The target is an ATP-cone domain-containing protein from Candidatus Saccharibacteria, and the sequence used here may be just one domain of it. The binder is a 124-residue nanobody, numbered sequentially along its chain rather than by an antibody scheme.

Target sequence: MRKKNSENLPVTDKLIKKILKTECKIENIPELDAQTVEFIVKKVVAWAEKKTIVTQSEFDKKLANEVKKFNTDLGFMIEQRNKLV

Starting nanobody: QVQLVESGGGLVQAGGSLRLSCAASGRTFSIKLMGWFRQAPGKEREFVAAIFLEVGLTYYADSVKGRFTISRDNAKNTVYLQMNSLKPEDTAVYYCAASVNGDNYRRPEYYDYWGQGTQVTVSS

Predicted structure:
Amino acid sequence: MRKKNSENLPVTDKLIKKILKTECKIENIPELDAQTVEFIVKKVVAWAEKKTIVTQSEFDKKLANEVKKFNTDLGFMIEQRNKLV
Amino acid sequence: QVQLVESGGGLVQAGGSLRLSCAASGRTFSIKLMGWFRQAPGKEREFVAAIFLEVGLTYYADSVKGRFTISRDNAKNTVYLQMNSLKPEDTAVYYCAASVNGDNYRRPEYYDYWGQGTQVTVSS
């Protein structure tokens, strides 16, 4: 089965920080502490660098799992943010 | 249900040190965050320090940063507060707290379980 080129998501510090800030605003949850954000960013970027291809679904799941270690509700909402139904 | 038991409080001279302990028992696997708060007579309960148990990341109030250190045991059901360079202003009842959800670590209303408190008195 051939991989689709459009499925590779460039995982960056900027992308992760934007998602975290946006989801906190949407859910009316206080923003995560800067130290917490940097910890999450470091973990997710390092994880992504070990992979050849990162899909949106894989990224959302990884980010959600890291965020759940600090805020269960925010992590759950990140996991669901691109799901319809 | 989670129970929290503090120990280690007492009377100490300014400049001295104390180490507080808080042991969690019960369904401790659900605890995401543990913290220390303190309350002086006539004042509101204020944040001192917190630790996210799984990852070990720590947070401190500015008034104690550099003097106090929060840590955890290997089993992640006991947390410690090492208090160095104590000042009379640190005199308070110190409370251990635990949060299942981990929300806002600075706010007492986001903690689900509380200990009964341990008195720390710092004489000049």

The site combines helical target residues (Gln35, Thr36, Phe39, Lys68, Lys69, Phe70 and Thr72) with loop residues (Ile29, Pro30, Asp33 and Asn71). The nanobody approaches it with its three variable loops, CDR1, CDR2 and CDR3. All structures and binding outcomes here are predictions, with no measured affinities behind them.

## Variant 1: Tyr59

Changing the binder's tyrosine 59 to aspartate sends computed binding far down from the starting design. The CDR2 tyrosine lies against target Asp33 and Gln35 and hydrogen-bonds to Thr36, whereas the variant cannot be placed reliably. Aspartate probably lacks the reach and surface for that role, and it would bring a negative charge near Asp33.

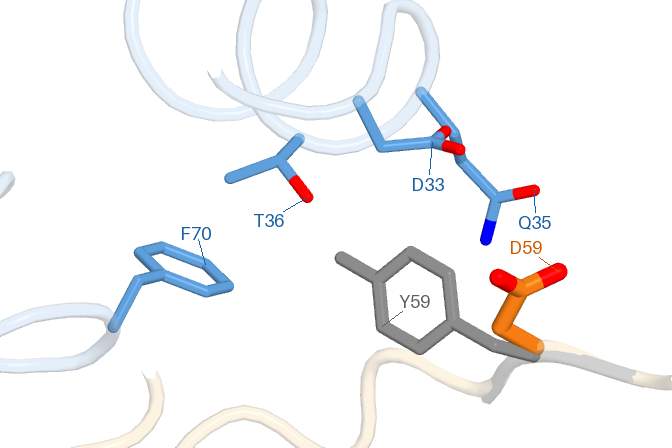
Tyrosine 59 (old side chain, gray) to aspartate (new, orange), laid onto the earlier pose, with target Asp33, Gln35, Thr36 and Phe70 in blue. Dashes in these pictures mark polar contacts in a single prediction; the text goes by what most predictions agree on, which may be fewer bonds.

## Variant 2: Asp103

With aspartate 103 to glycine in CDR3, the nanobody outperforms the starting design in silico. The aspartate sits near the like charge of target Asp73; glycine removes that pairing and forms a backbone-to-backbone hydrogen bond with target Phe70. Binder Asn101 also settles against target Thr72, while binder Leu57 leaves Gln35. Less repulsion and a closer backbone fit plausibly explain the gain, and this variant becomes the running best.

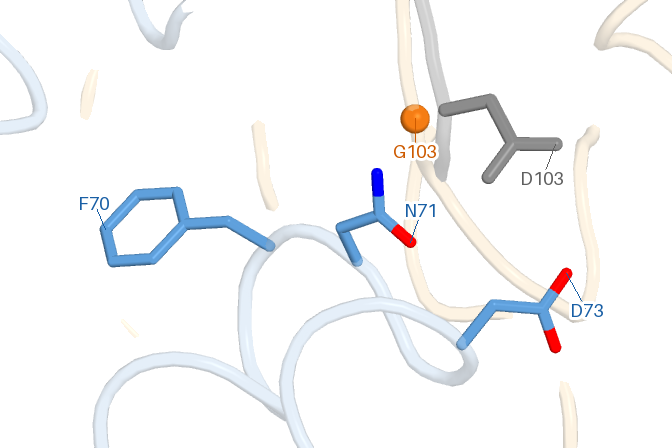
Aspartate 103 to glycine, with target Phe70, Asn71 and Asp73.

## Variant 3: Tyr105

Computed binding goes up with tyrosine 105 to histidine. The smaller CDR3 ring still rests on target Asp33 but loses the tyrosine's hydrogen bond to it, and binder Leu57 regains target Gln35. These contacts do not clearly explain the improvement. His105 joins Gly103 in the running best.

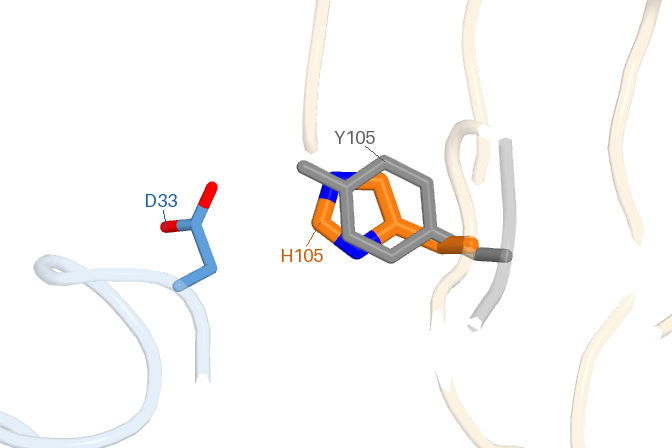
Tyrosine 105 to histidine, with target Asp33.

## Variant 4: Gly103

Glycine 103 to serine underperforms the running best in silico. The backbone hydrogen bond to target Phe70 survives, but binder Asn101 no longer nestles against Thr72. Even a small side chain may disturb the way this loop sits, so glycine stays.

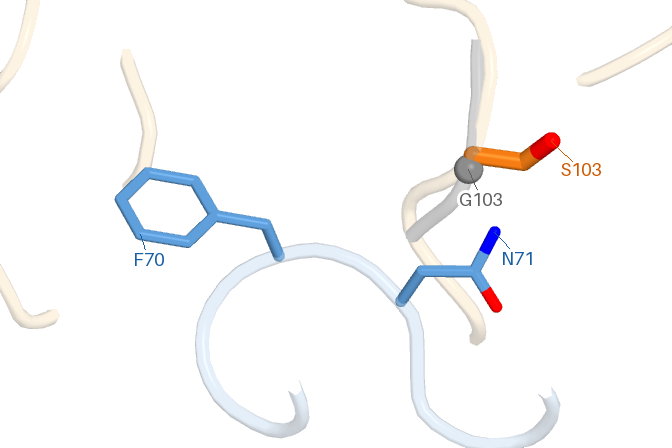
Glycine 103 to serine, with target Phe70 and Asn71.

## Variant 5: Phe52

Changing phenylalanine 52 to leucine lowers computed binding sharply. The CDR2 ring lies against target Phe70, and with leucine the model finds no dependable binding arrangement. Both side chains are hydrophobic, which suggests that the flat aromatic shape matters here.

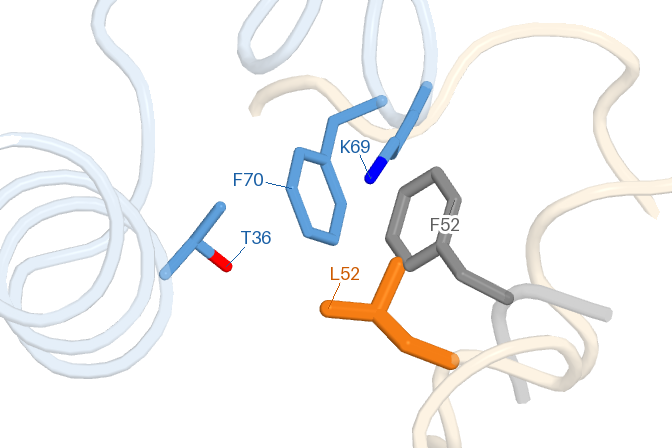
Phenylalanine 52 to leucine, with target Thr36, Lys69 and Phe70.

## Variant 6: Lys32, Glu54 and Gly103

Together, lysine 32 to arginine, glutamate 54 to aspartate and glycine 103 to proline underperform by a wide margin in silico. In CDR1, Arg32 keeps a hydrogen bond to target Thr72 but trades the lysine's contacts with the Lys68 backbone and Lys69 for one with Phe70. The shorter Asp54 loses touch with target Lys69. Proline, which has no backbone NH, gives up the bond to Phe70, and binder Asn101 rearranges around target Asn71 and Thr72. No single change can be assigned the loss.

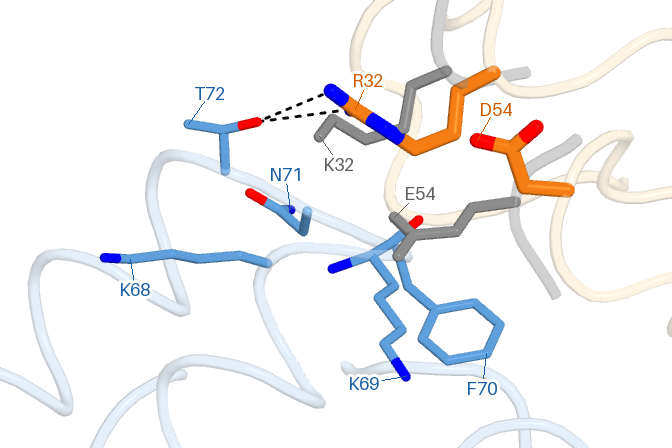
Lysine 32 to arginine and glutamate 54 to aspartate, with target Lys68, Lys69, Phe70, Asn71 and Thr72.

## Variant 7: Glu54, Thr58 and Tyr59

Computed binding falls steeply with glutamate 54 to glycine, threonine 58 to tryptophan and tyrosine 59 to leucine. In the running best, these CDR2 residues engage target Lys69, Gln35, Asp33 and Thr36; the variant has no trustworthy pose. Losing Tyr59 may contribute, as in variant 1, but it is not isolated here.

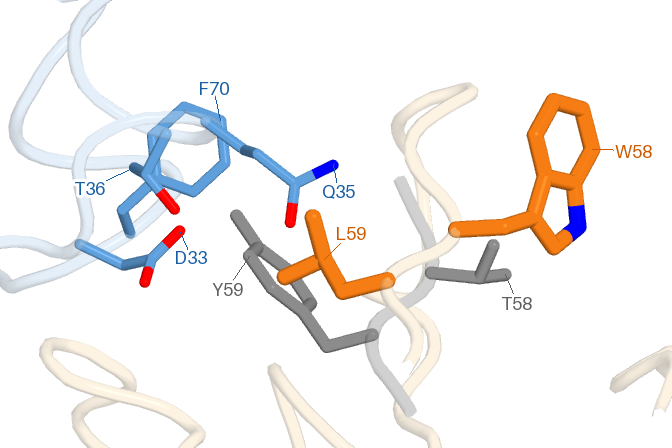
Tyrosine 59 to leucine and threonine 58 to tryptophan, with target Asp33, Gln35, Thr36 and Phe70.

## Variant 8: Thr58

Threonine 58 to lysine leaves computed binding about level. Either residue hydrogen-bonds to target Gln35 through its own backbone, which probably explains why the side chain makes little difference. The running best keeps threonine.

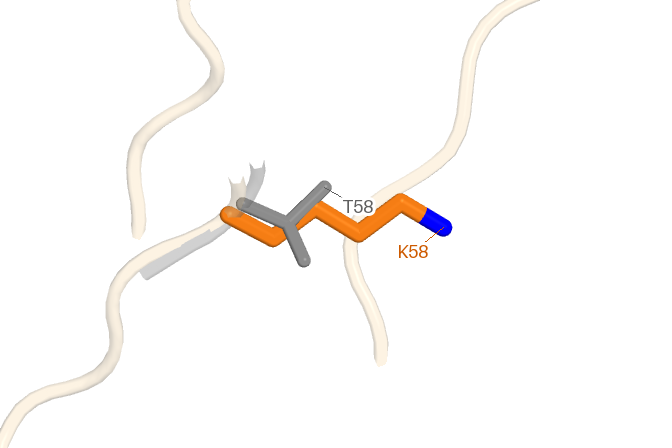
Threonine 58 to lysine, with no target residue close enough to be drawn.

## Variant 9: Gly102

The variant with glycine 102 to phenylalanine underperforms heavily in silico. The CDR3 glycine only grazes target Phe70, and the variant cannot be docked with confidence. Although a ring might seem a good partner for Phe70, there may be no room for it, or the loop may need glycine's flexibility.

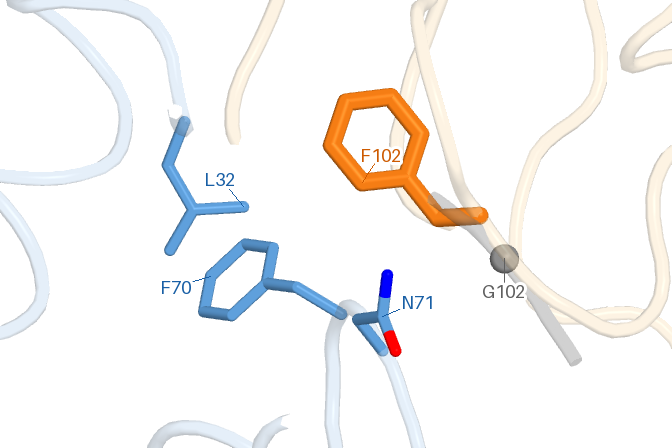
Glycine 102 to phenylalanine, with target Leu32, Phe70 and Asn71.

## Variant 10: Glu54, Leu57 and Gly103

Combining glutamate 54 to tyrosine, leucine 57 to methionine and glycine 103 to asparagine brings computed binding down. Met57 covers the same target residues as leucine: Gln35, Phe39 and Phe70. Tyr54, however, loses Lys69, and Asn103 swaps the backbone bond with Phe70 for a hydrogen bond to Asn71. Binder Tyr110 reaches target Pro30 while Asn101 loosens on Thr72. Positions 54 and 103 are plausible causes, though neither is isolated.

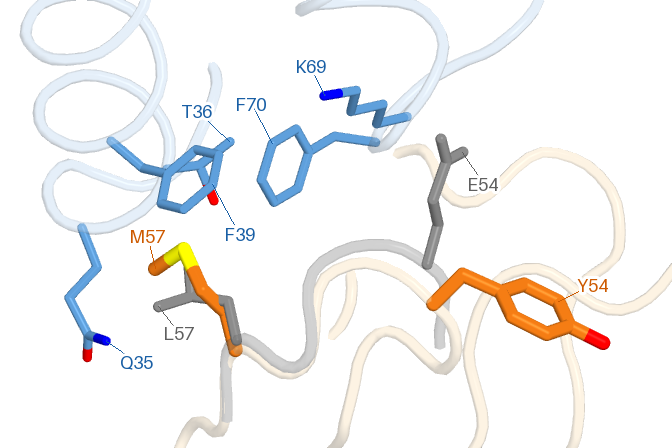
Leucine 57 to methionine and glutamate 54 to tyrosine, with target Gln35, Thr36, Phe39, Lys69 and Phe70.

## Variant 11: Gly103

Computed binding goes down with glycine 103 to glutamate. A negative charge again sits near target Asp73, the backbone bond to Phe70 disappears, and binder Asn101 lies less closely against Thr72. This resembles the starting aspartate, and repulsion probably adds to the cost of carrying a side chain here.

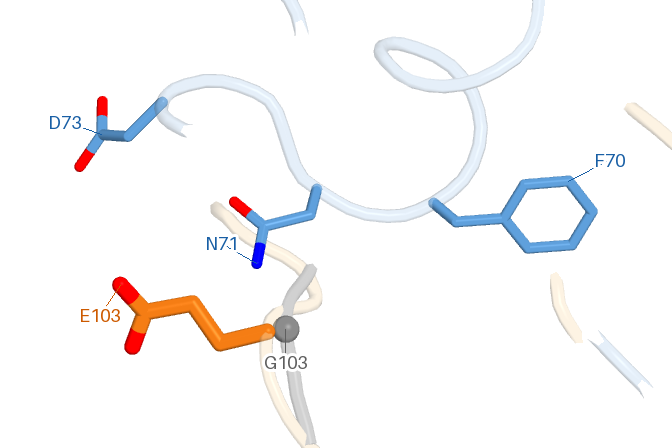
Glycine 103 to glutamate, with target Phe70, Asn71 and Asp73.

## Variant 12: Phe52, Leu57 and Gly102

Phenylalanine 52 to asparagine, leucine 57 to isoleucine and glycine 102 to serine together underperform markedly in silico. Asn52 still meets target Phe70 and hydrogen-bonds to the Lys69 backbone, Ile57 keeps leucine's partners, and Ser102 gains a backbone bond with Phe70. Meanwhile binder Lys32 leaves Lys69, and Asn101 loses its backbone pairing with Thr72 as it shifts toward Asn71. The new hydrogen bonds apparently do not offset the missing ring or the rearranged loop.

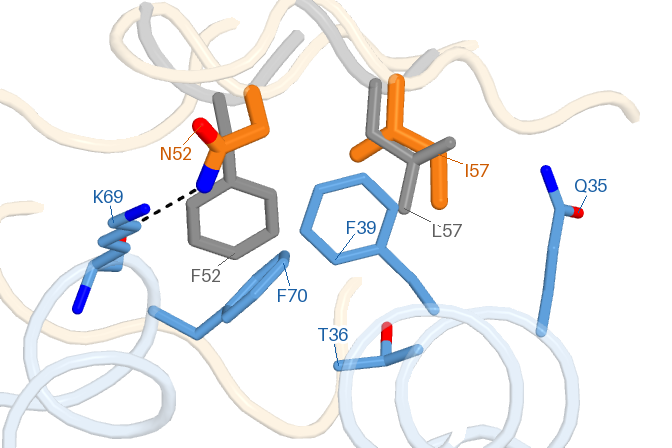
Leucine 57 to isoleucine and phenylalanine 52 to asparagine, with target Gln35, Thr36, Phe39, Lys69 and Phe70.

## Variant 13: Gly103

Glycine 103 to arginine produces a large drop in computed binding. Arginine keeps the backbone bond to target Phe70 and adds a salt bridge with Asp73, so the contacts do not explain the result. With neutral, acidic and basic replacements all trailing glycine, the position seems to favor having no side chain at all.

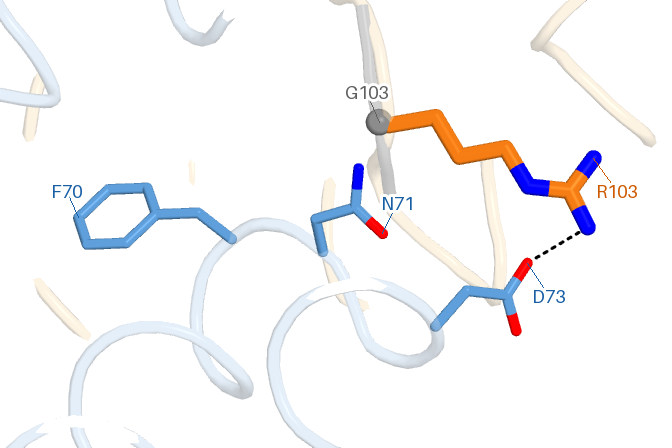
Glycine 103 to arginine, with target Phe70, Asn71 and Asp73.

## Variant 14: Phe52

With phenylalanine 52 to valine, the nanobody underperforms in silico. Valine still touches target Phe70, but binder Lys32 loses its contact with Lys69. The result again suggests a preference for a ring, though size alone cannot account for it, since the larger leucine fares worse than valine.

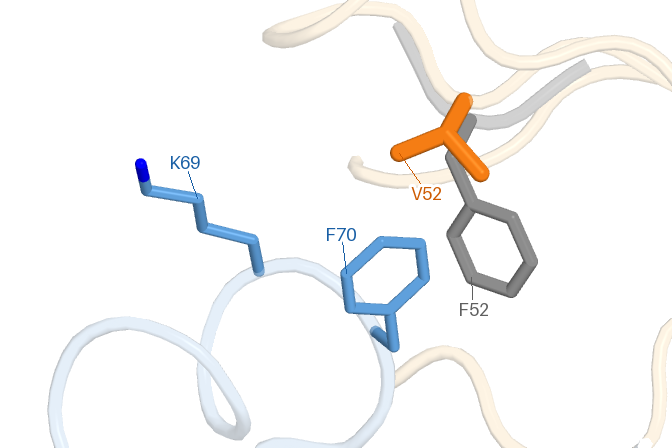
Phenylalanine 52 to valine, with target Lys69 and Phe70.

## Variant 15: Asn101

Computed binding holds roughly steady with asparagine 101 to arginine. The backbone pairing with target Thr72 remains, and close packing on that residue gives way to further hydrogen bonding and a salt bridge with Asp73. An exposed salt bridge may gain little over the same charges in water. Asn101 stays in the running best.

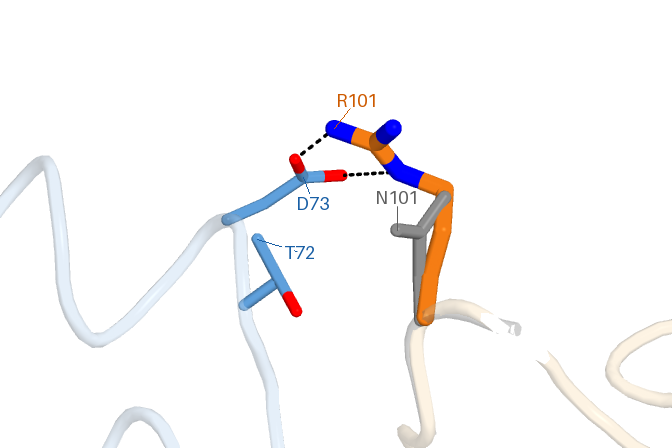
Asparagine 101 to arginine, with target Thr72 and Asp73.

## Variant 16: Arg106

Arginine 106 to lysine performs on a par with the running best in silico. The CDR3 arginine forms a salt bridge with target Asp33, whereas lysine only brushes it, so that bridge appears to contribute little. The change is not carried forward.

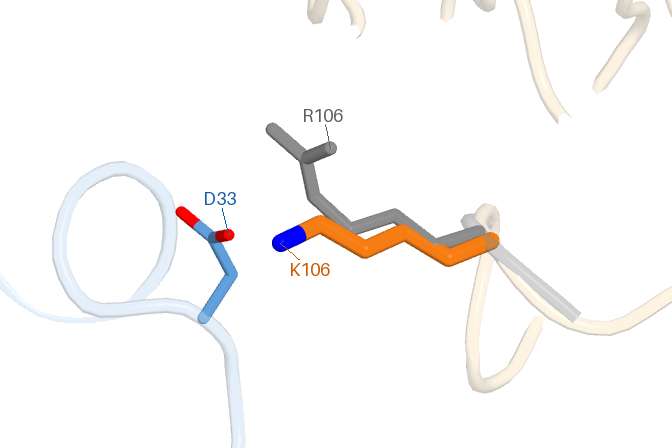
Arginine 106 to lysine, with target Asp33.

## Variant 17: Phe52, Leu57 and Tyr59

Changing phenylalanine 52 to leucine, leucine 57 to glycine and tyrosine 59 to glutamine takes computed binding far down. The original residues cover target Asp33, Gln35, Thr36, Phe39 and Phe70, and without them no convincing pose emerges. Leu52 has a similar effect alone, so little can be inferred about the other changes.

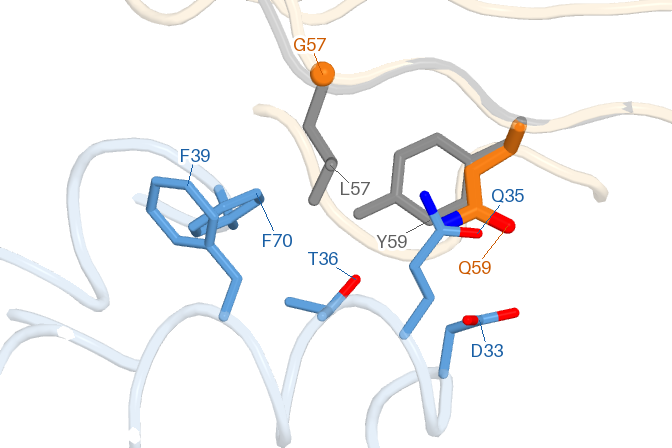
Tyrosine 59 to glutamine and leucine 57 to glycine, laid onto the earlier pose, with target Asp33, Gln35, Thr36, Phe39 and Phe70.

## Variant 18: Tyr59, Asn101 and Arg107

A variant carrying tyrosine 59 to isoleucine, asparagine 101 to tyrosine and arginine 107 to proline underperforms severely in silico. In the running best, Tyr59 bonds to target Thr36, Asn101 pairs with Thr72, and Arg107 skims Pro30. The variant's placement is too uncertain to read contacts from. It shares the loss of Tyr59 with other poorly placed variants, but the CDR3 changes could also matter.

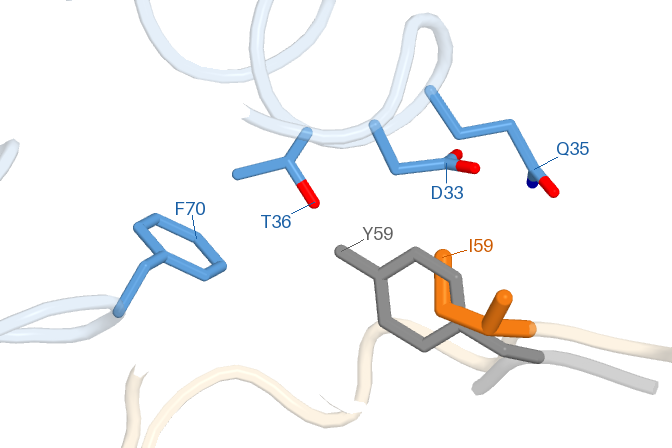
Tyrosine 59 to isoleucine, with target Asp33, Gln35, Thr36 and Phe70.

## Variant 19: Phe52, Asn104 and Arg107

With phenylalanine 52 to tyrosine, asparagine 104 to aspartate and arginine 107 to phenylalanine, computed binding goes up. Tyr52 keeps an aromatic ring against target Phe70, while positions 104 and 107 touch Pro30 only lightly, before and after. Binder Leu57 leaves target Gln35, and binder Arg106 loses its salt bridge with Asp33. The contacts offer no clear reason for the gain, and the changes are carried forward as a group.

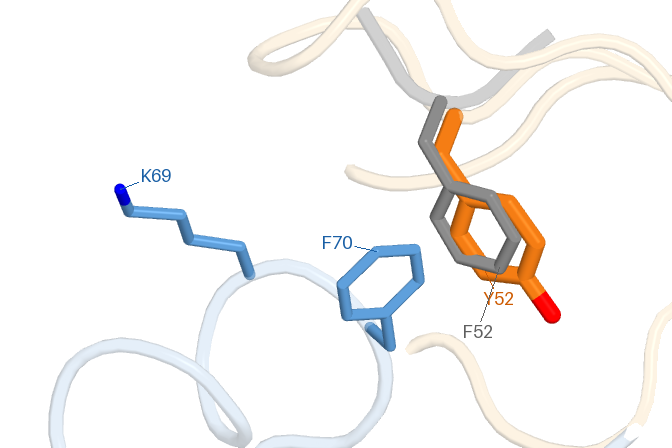
Phenylalanine 52 to tyrosine, with target Lys69 and Phe70.

## The final design and what the target favors

Variant 19 is the best design overall. It carries Tyr52, Gly103, Asp104, His105 and Phe107, has a confidently predicted interface, and far outperforms the starting nanobody in silico.

Final nanobody: QVQLVESGGGLVQAGGSLRLSCAASGRTFSIKLMGWFRQAPGKEREFVAAIYLEVGLTYYADSVKGRFTISRDNAKNTVYLQMNSLKPEDTAVYYCAASVNGGDHRFPEYYDYWGQGTQVTVSS

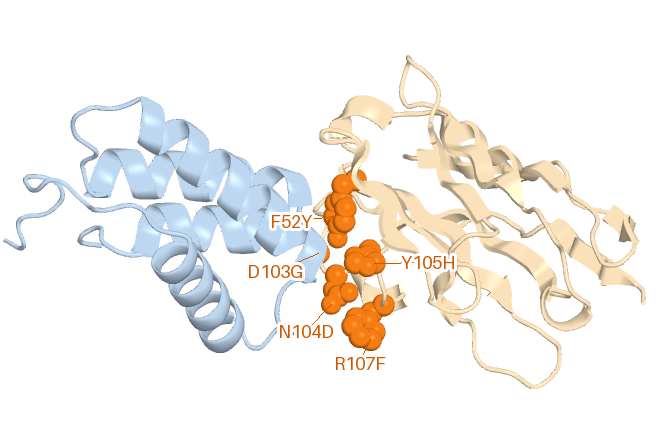
The whole final complex, with the target pale blue, the binder pale orange and side chains that differ from the start as orange spheres.

The predictions favor a hydrophobic CDR2 surface over target Phe39 and Phe70, with an aromatic ring at binder position 52 and aliphatic side chains at 55 and 57. They also favor Tyr59 beside target Asp33, Gln35 and Thr36, since every variant replacing it loses a reliable pose. Binder Lys32 and Glu54 meet the helix around target Lys68 to Thr72, although neither is changed alone.

In CDR3, the predictions favor close backbone contact, with binder position 101 paired to target Thr72 and glycine at 103 paired to Phe70. Histidine is preferred to tyrosine at 105, against target Asp33. Positions 58, 101 and 106 each tolerate the single change tried.

The choices to avoid, on these predictions, are non-aromatic residues at 52, replacement of Tyr59, bulk at 102 and a side chain of any charge at 103. Added salt bridges to target Asp73 bring no computed gain, and are no substitute for a loop that fits.